Researcher: The target is the YvlB N-terminal domain-containing protein from Kurthia.

Target sequence: MQENLTRILTMVQDGTISVEQGTELIELLKTPPLKESTDKILRVRIQSDQTEKVEVNLPITLAKILLQTSEQILPNIPQLKDYVTQIDLAQLSYAVEHELTGTIVDIQSANGDYVSIFIEEQ

Starting minibinder: NRRKEKQKLLNQALKALKQIAEKYPDSEEVQSQIEELIEQLKDIYKSGASLSVLPAVVFAIFAV

A model of the two together, with the target as the first chain:
């Protein structure tokens, strides 16, 4: 999809076609292709009382891939123990797998840090 | 030493992300998304994030 746009812009830059010809080709591409995999994003927001607000954004397709490996990784990182006991991982997994929009996690750690995980449309 | 634990946590997370990328060697999209996530983790670590913030970020990434 964007590959075709890149080709058109390259041809204009190279002088293969004029700007007007490139514009015409781009107008033909405006027939909207469906973006198959990235219309939703998982957002992780963490606010610390001592540091900046931190935000990590994962395309939902990457989140699904990470989900497939989480059982092998989470138990091996003892620093995550407090979070593992507070969160319903089955609910989180279900929401990611089914791309359910809305808040999945909203917890406050003992240090007063807020952790929010939610899925939304872009 | 808590600095050593932060560094160990970062290294564990980066290793795990690279292992996941190896499962999708033909997907430029997955490679790019993982590399961007790796850079976000490194930036969070370099910013001096508190001991509670880095584990929360790593948990969120791998809990999803």
């Amino acid at each position: 999809m964007q590959e075709n746009l890149t080709r058109i812009l390259t041809m204009v830059q190279d002088g293969t076609i004029s700007v007007e010809q490139g514009t015409e080709l781009i107008e033909l591409l405006k027939t909207p292709p469906l973006k198959e995999s990235t219309d939703k994003i998982l957002r992780v927001r963490i606010q610390s009382d001592q540091t900046e607000k931190v935000e990590v954004n994962l395309p939902i397709t990457l989140a699904k891939i990470l989900l497939q490996t989480s059982e092998q990784i989470l138990p091996n990182i003892p620093q995550l123990k407090d979070y593992v006991t507070q969160i319903d991982l089955a609910q989180l997994s279900y929401a990611v797998e089914h791309e359910l929009t809305g808040t999945i996690v909203d917890i406050q750690s003992a240090n007063g840090d807020y952790v929010s995980i939610f899925i939304e449309e872009q | 030493n808590r600095r050593k634990e932060k560094q160990k946590l970062l290294n564990q997370a980066l290793k795990a992300l690279k292992q996941i990328a190896e499962k999708y060697p033909d997907s430029e999209e997955v490679q790019s998304q993982i590399e961007e996530l790796i850079e976000q983790l490194k930036d969070i670590y370099k910013s001096g994030a508190s001991l509670s913030v880095l584990p929360a970020v790593v948990f969120a990434i791998f809990a999803v």

Modeller: All structures and binding effects discussed here are predicted by computation, not measured in a laboratory.

Researcher: The first round is P55Q, in the binder's third helix, where the proline only grazes target Q79, L80 and Y83. What happens?

Modeller: It ranks better and becomes the current lead. Glutamine touches the same residues just as lightly, so its contacts don't explain the gain. Proline lacks a backbone hydrogen-bond donor, and replacing it may steady the helix.

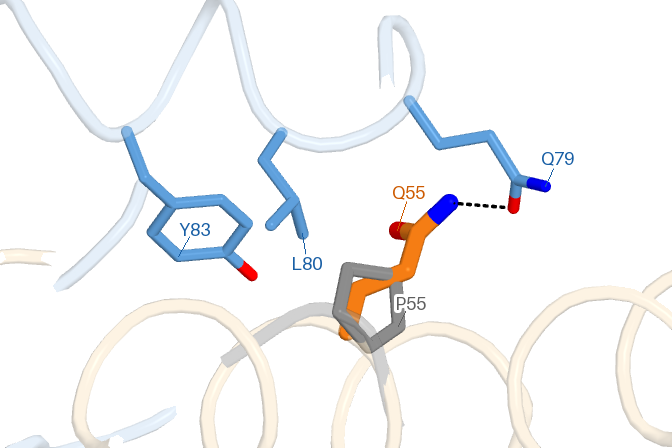
P55Q beside target Q79, L80 and Y83, with the old side chain gray, the new one orange and target residues blue. Here and below, any dashes link polar atoms that lie close in one sampled model; a bond that most other predictions lack is treated as absent in the text.

Researcher: What about V57A with I61V in that helix? The valine rests against target I46 and V56, and the isoleucine against target V56.

Modeller: The pair is predicted to be neutral, so the lead stays. Both smaller side chains only brush the target, suggesting that close packing at these positions contributes little.

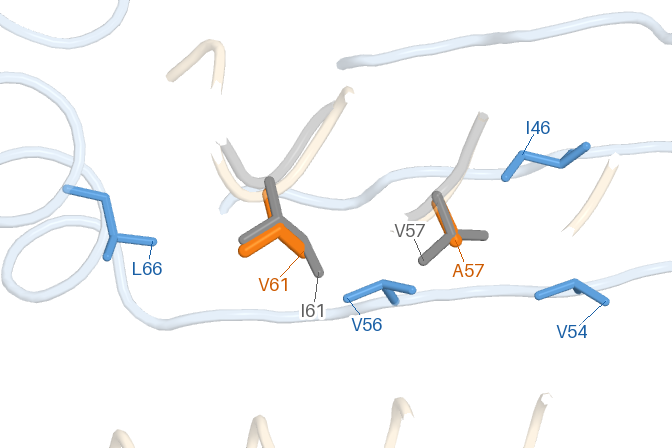
V57A and I61V with target I46, V54, V56 and L66.

Researcher: Next come S50K and Q55P. The loop serine hydrogen-bonds to target E52, including through the backbone, while the glutamine lies lightly against target Q79, L80 and Y83.

Modeller: This ranks worse and is dropped. Lysine leans on target V54 but gives up the bonds to E52, and the returning proline makes little contact. Losing the loop's anchor could hurt, as could undoing the first round's gain.

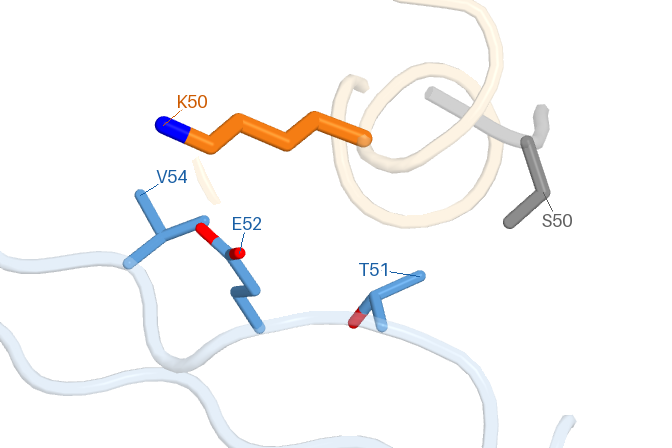
S50K near target T51, E52 and V54, with the old binder laid onto the new pose.

Researcher: And V53S with F59V, in the third helix? V53 contacts target I46, E52 and V54, and F59 lies on target L80, Y83, V84 and I87.

Modeller: The ranking hardly moves, and neither is kept. Serine trades packing for a hydrogen bond to target E52, while valine reaches the same residues as phenylalanine. That patch apparently doesn't require an aromatic ring.

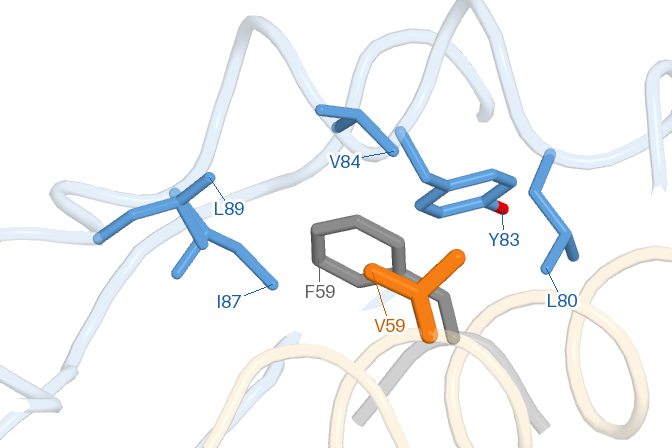
F59V with target L80, Y83, V84 and I87.

Researcher: How do I20K and A56I fare? I20, in the first helix, sits on target T69, and A56, in the third, on target I46 and Y83.

Modeller: They are predicted to be severely damaging and are discarded. Lysine packs and hydrogen-bonds with target I65 and T69, and isoleucine adds target V115, though binder L9 and V30 lose contacts. Partly burying a charge might be costly, or the branched isoleucine might fit awkwardly; the pairing leaves this open.

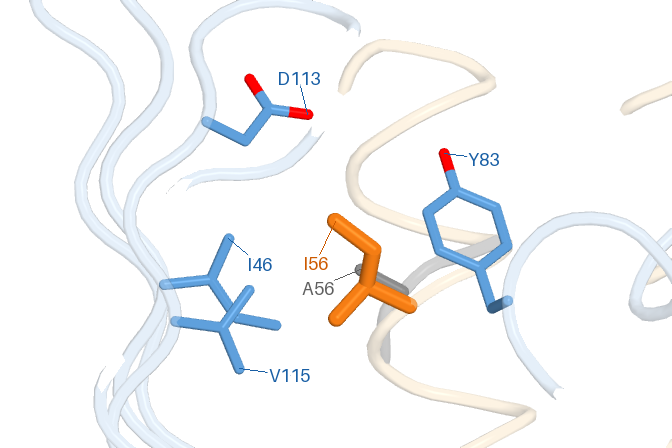
A56I among target I46, Y83, D113 and V115.

Researcher: What does V57A do alone, shortening the side chain that meets target I46 and V56?

Modeller: It is predicted to be tolerated, without displacing the lead. Alanine scarcely reaches either residue, so the valine's extra packing seems dispensable.

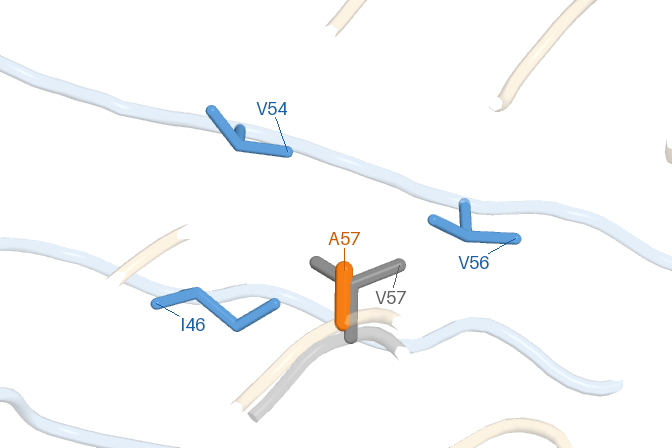
V57A near target I46, V54 and V56.

Researcher: Now take L9Y and V30A. L9, in the first helix, touches target Q79, and V30, in the second, touches target I65.

Modeller: That design is inferior by the score and is set aside. Tyrosine only skims target I77 and L80, alanine keeps little hold on I65, and binder V58 loses target L80. Looser hydrophobic packing is a plausible cause, though neither mutation can be singled out.

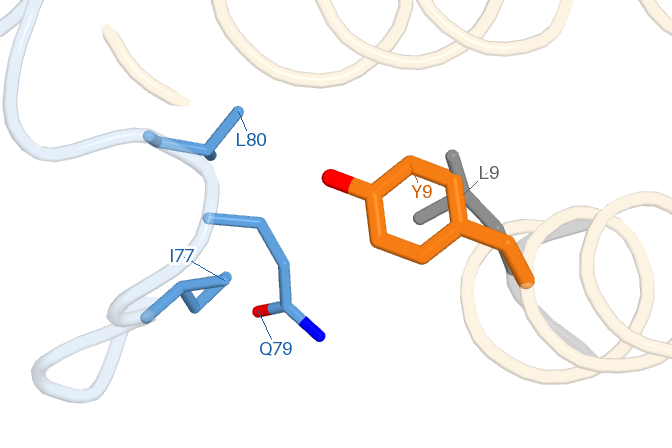
L9Y near target I77, Q79 and L80.

Researcher: What about A56R with F59A? The alanine faces target I46 and Y83, and the phenylalanine covers target L80, Y83, V84 and I87.

Modeller: The pair is predicted to bind more tightly, and both mutations enter the lead. Arginine retains alanine's contacts, reaches target V115 and forms a salt bridge with target D113. A59 keeps only L80, while binder Q55 gains a hydrogen bond to Y83. Arginine plausibly suits this spot because its stem can cover hydrophobic residues while its tip meets an acid, but removing the ring may also matter.

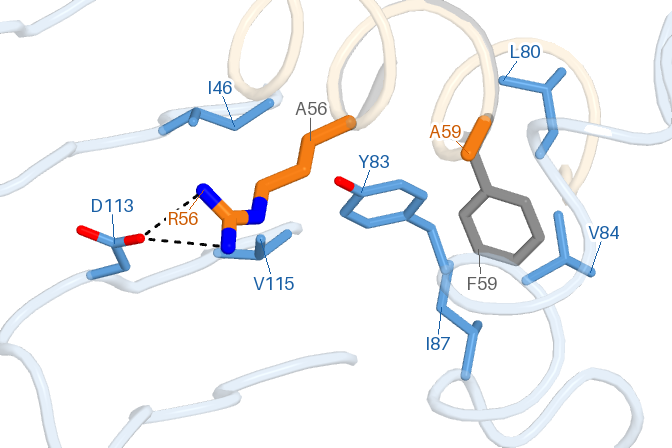
F59A and A56R with target I46, L80, Y83, V84, I87 and D113.

Researcher: Then come Q33D and S52R. Q33, in the second helix, lies against target P59 and L62 and hydrogen-bonds to T61. S52, in the third, just brushes target Y83.

Modeller: This version is superior by the score and takes over as the current lead. Aspartate keeps the packing but loses the hydrogen bond. R52 lies on target Y83, hydrogen-bonds to S48 and forms a salt bridge with D113, while binder R56 gains hydrogen bonds to target Q86 and S109. That richer polar network probably helps, although the two mutations aren't separated.

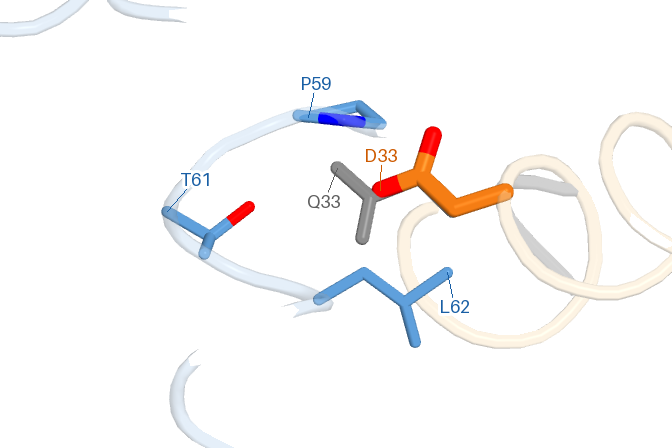
Q33D beside target P59, T61 and L62.

Researcher: How about V64Q, at the binder's C-terminus, where valine contacts target A63 and V96?

Modeller: It is predicted to be neutral and isn't adopted. Glutamine keeps target A63 and exchanges V96 for L67. A chain end may be flexible enough to accommodate a polar side chain.

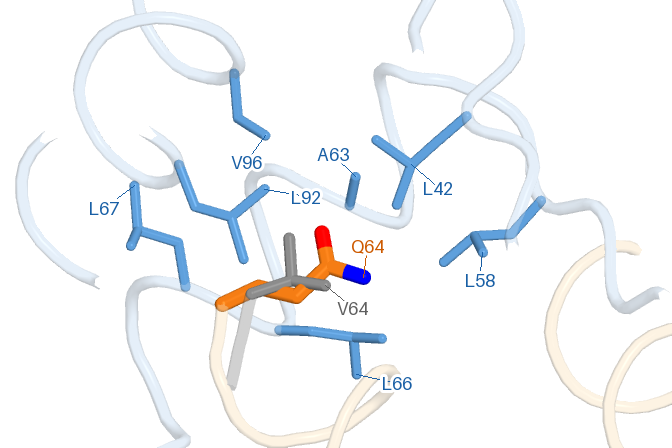
V64Q with target A63, L67 and V96.

Researcher: And V58F, in the third helix, where valine meets target L80?

Modeller: It ranks about level, leaving the lead unchanged. The ring still rests on L80, so the added bulk seems to find no further surface to cover.

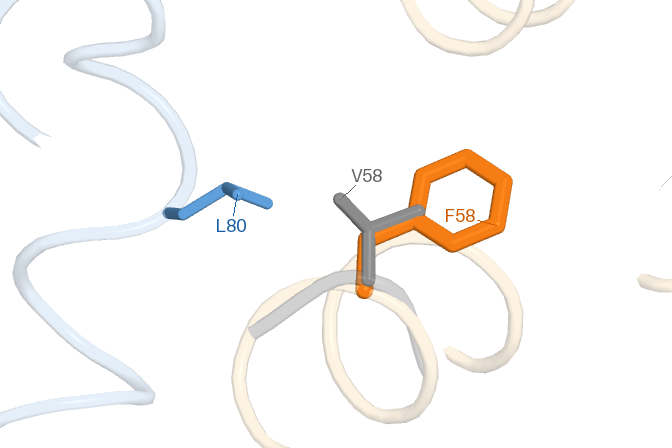
V58F beside target L80.

Researcher: What happens with A16G and I61V? A16, in the first helix, sits against target I73, and I61 against target V56.

Modeller: Both together are predicted to be tolerated, but aren't carried forward. Each contact fades, while binder F62 gains a backbone hydrogen bond to target S70. The losses may be minor or offset by that bond.

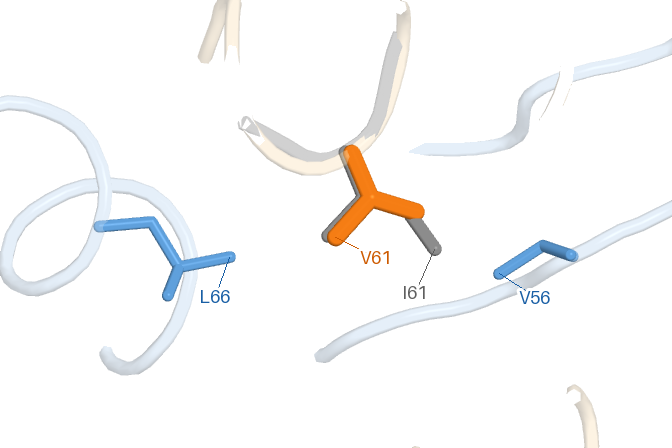
I61V near target V56 and L66.

Researcher: E29R reverses a charge in the second helix, where glutamate hydrogen-bonds to target T61. What follows?

Modeller: The ranking is essentially unchanged, and glutamate stays. Arginine also bonds to T61 and packs against it. A threonine hydroxyl can donate or accept a hydrogen bond, which may explain why either charge serves.

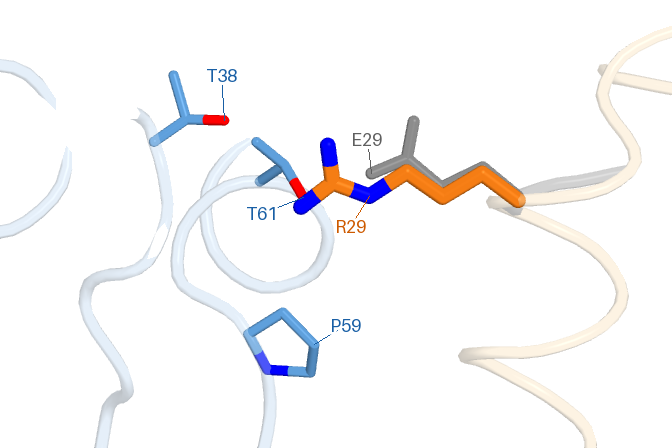
E29R with target T38, P59 and T61.

Researcher: Suppose I61V joins V64Q, altering the residues that touch target V56 and target A63 and V96, respectively.

Modeller: The combination is predicted to be neutral, so the lead holds. V61 grazes target V56 and L66, and Q64 settles against target L67. This end of the binder seems forgiving of looser packing.

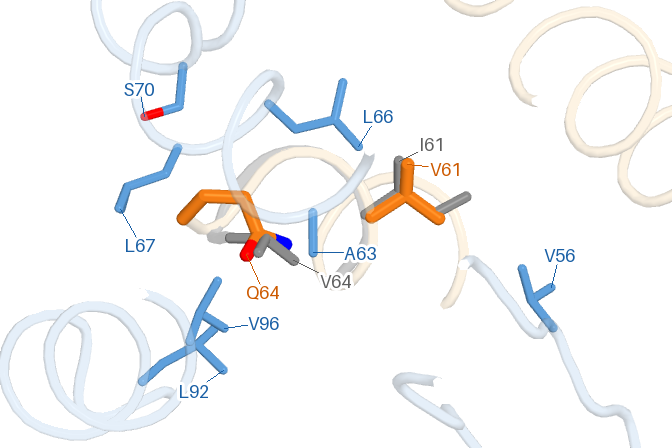
V64Q and I61V with target V56, A63, L66, L67 and V96.

Researcher: What of R56L? The arginine packs against target I46, Y83, D113 and V115, hydrogen-bonds to Q86 and S109, and forms a salt bridge with D113.

Modeller: The mutant is predicted to bind more weakly, so arginine remains. Leucine preserves the packing but none of the polar bonds, and binder R52 loses its bond to target S48. Since this mutation comes alone, it suggests that the charged tip matters and hydrophobic bulk cannot replace it.

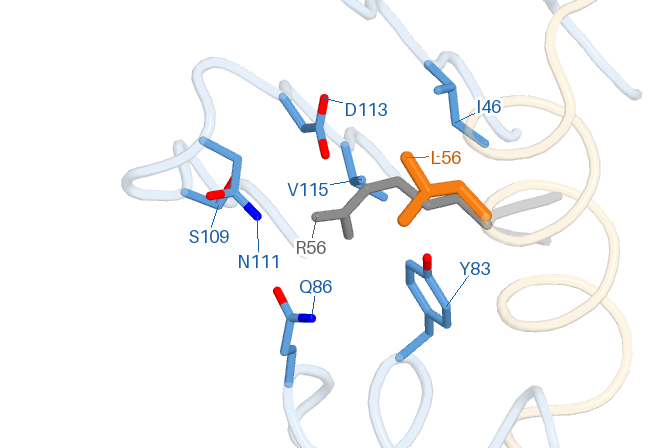
R56L among target I46, Y83, Q86, S109, D113 and V115.

Researcher: How does K23E do with V64Q? The first-helix lysine hydrogen-bonds to target Q72, and the valine touches target A63 and V96.

Modeller: They rank much like the lead and aren't retained. Glutamate makes no lasting target contact, and glutamine only skims its mostly hydrophobic surroundings. The bond to Q72 appears to count for little.

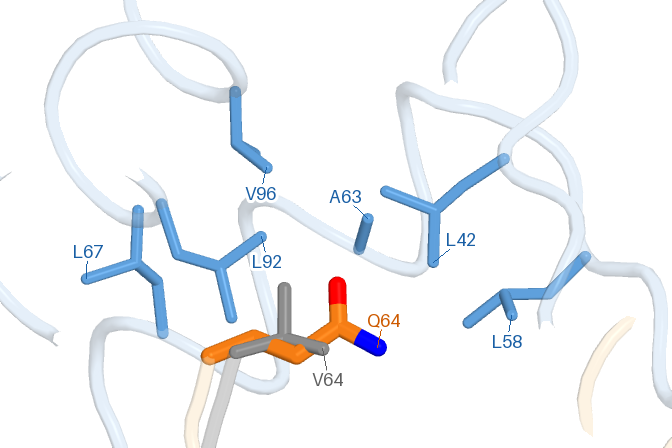
V64Q near target L42, A63, L67, L92 and V96.

Researcher: And E29R with V64Q, changing the partners of target T61, A63 and V96?

Modeller: Together they are predicted to be neutral, as each is alone, and the lead stands. Arginine holds T61 and also bonds to the backbone of target T38, while glutamine makes only glancing contacts. The extra bond brings no evident benefit.

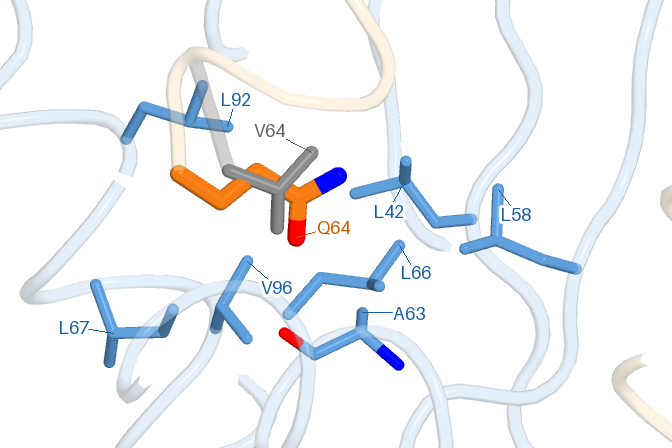
V64Q with target L58, A63, L66, L92 and V96.

Researcher: What about A16G with E29R? Alanine contacts target I73, and glutamate bonds to target T61.

Modeller: These are predicted to be tolerated, with no change of lead. Glycine hardly reaches I73, arginine keeps the T61 bond, and binder F62 again bonds to target S70 through the backbone. Alanine's methyl group looks nonessential.

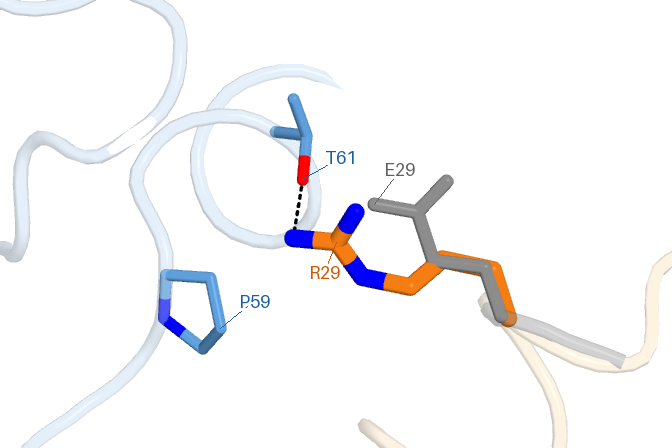
E29R beside target P59 and T61.

Researcher: Consider A49T with R52K. The loop alanine grazes target E52. The arginine lies on target Y83 and D113, hydrogen-bonds to S48 and forms a salt bridge with D113.

Modeller: The pair is predicted to be deleterious and is rejected. Threonine makes only faint contacts. Lysine keeps the salt bridge but loses the rest, and binder R56 loses its bonds to target Q86 and S109. Arginine's broad, flat tip may organize this network in a way that charge alone cannot, though A49T could contribute.

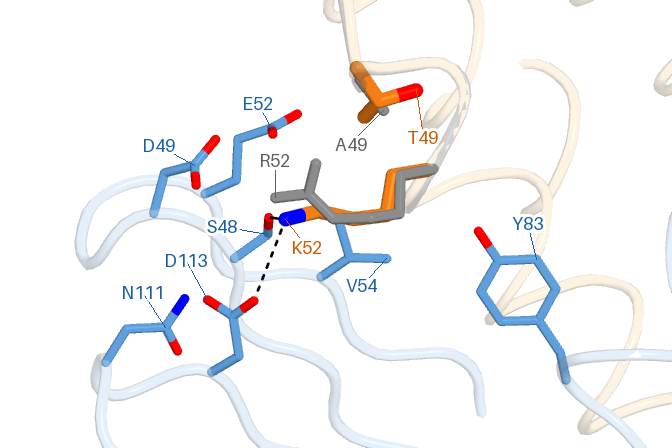
R52K and A49T with target S48, E52, Y83 and D113.

Researcher: Which design comes out best overall?

Modeller: The one carrying Q33D, S52R, P55Q, A56R and F59A. It ranks far better than the start, and its interface is predicted with confidence.

Final sequence: NRRKEKQKLLNQALKALKQIAEKYPDSEEVQSDIEELIEQLKDIYKSGASLRVLQRVVAAIFAV

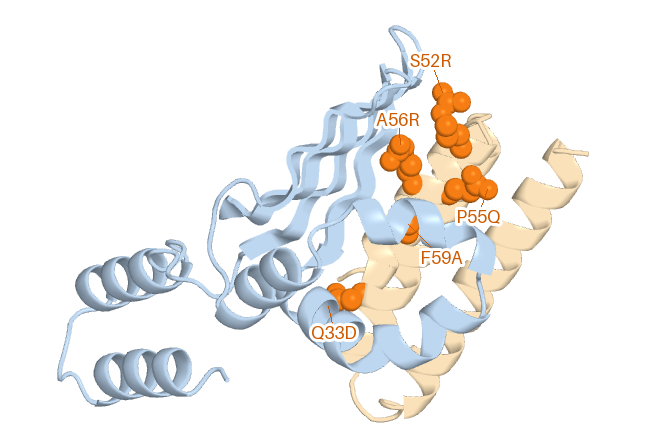
The whole final complex, with the target pale blue, the binder pale orange and side chains that differ from the start as orange spheres.

Researcher: So what does this target want from a binder?

Modeller: The predictions favor arginines at binder positions 52 and 56, with their stems against target Y83 and their tips engaging D113 and nearby polar residues. The evidence is most direct at 56. They also favor glutamine over proline at 55, while alanine suffices at 59 alongside R56.

In the modelled interface, hydrophobic side chains supply much of the rest: binder V30, I34 and L37 meet target I65 and L62, and binder F62 meets target I73 and L74. Of these, only V30 is varied. Positions 16, 23, 29, 57, 58, 61 and 64 tolerate the substitutions tried.

The predictions argue against leucine at 56 and against the pairs S50K with Q55P, L9Y with V30A, A49T with R52K, and especially I20K with A56I. Although blame within those pairs is unresolved, the cautious choice keeps serine at 50 for target E52 and aliphatic side chains at 9, 20 and 30.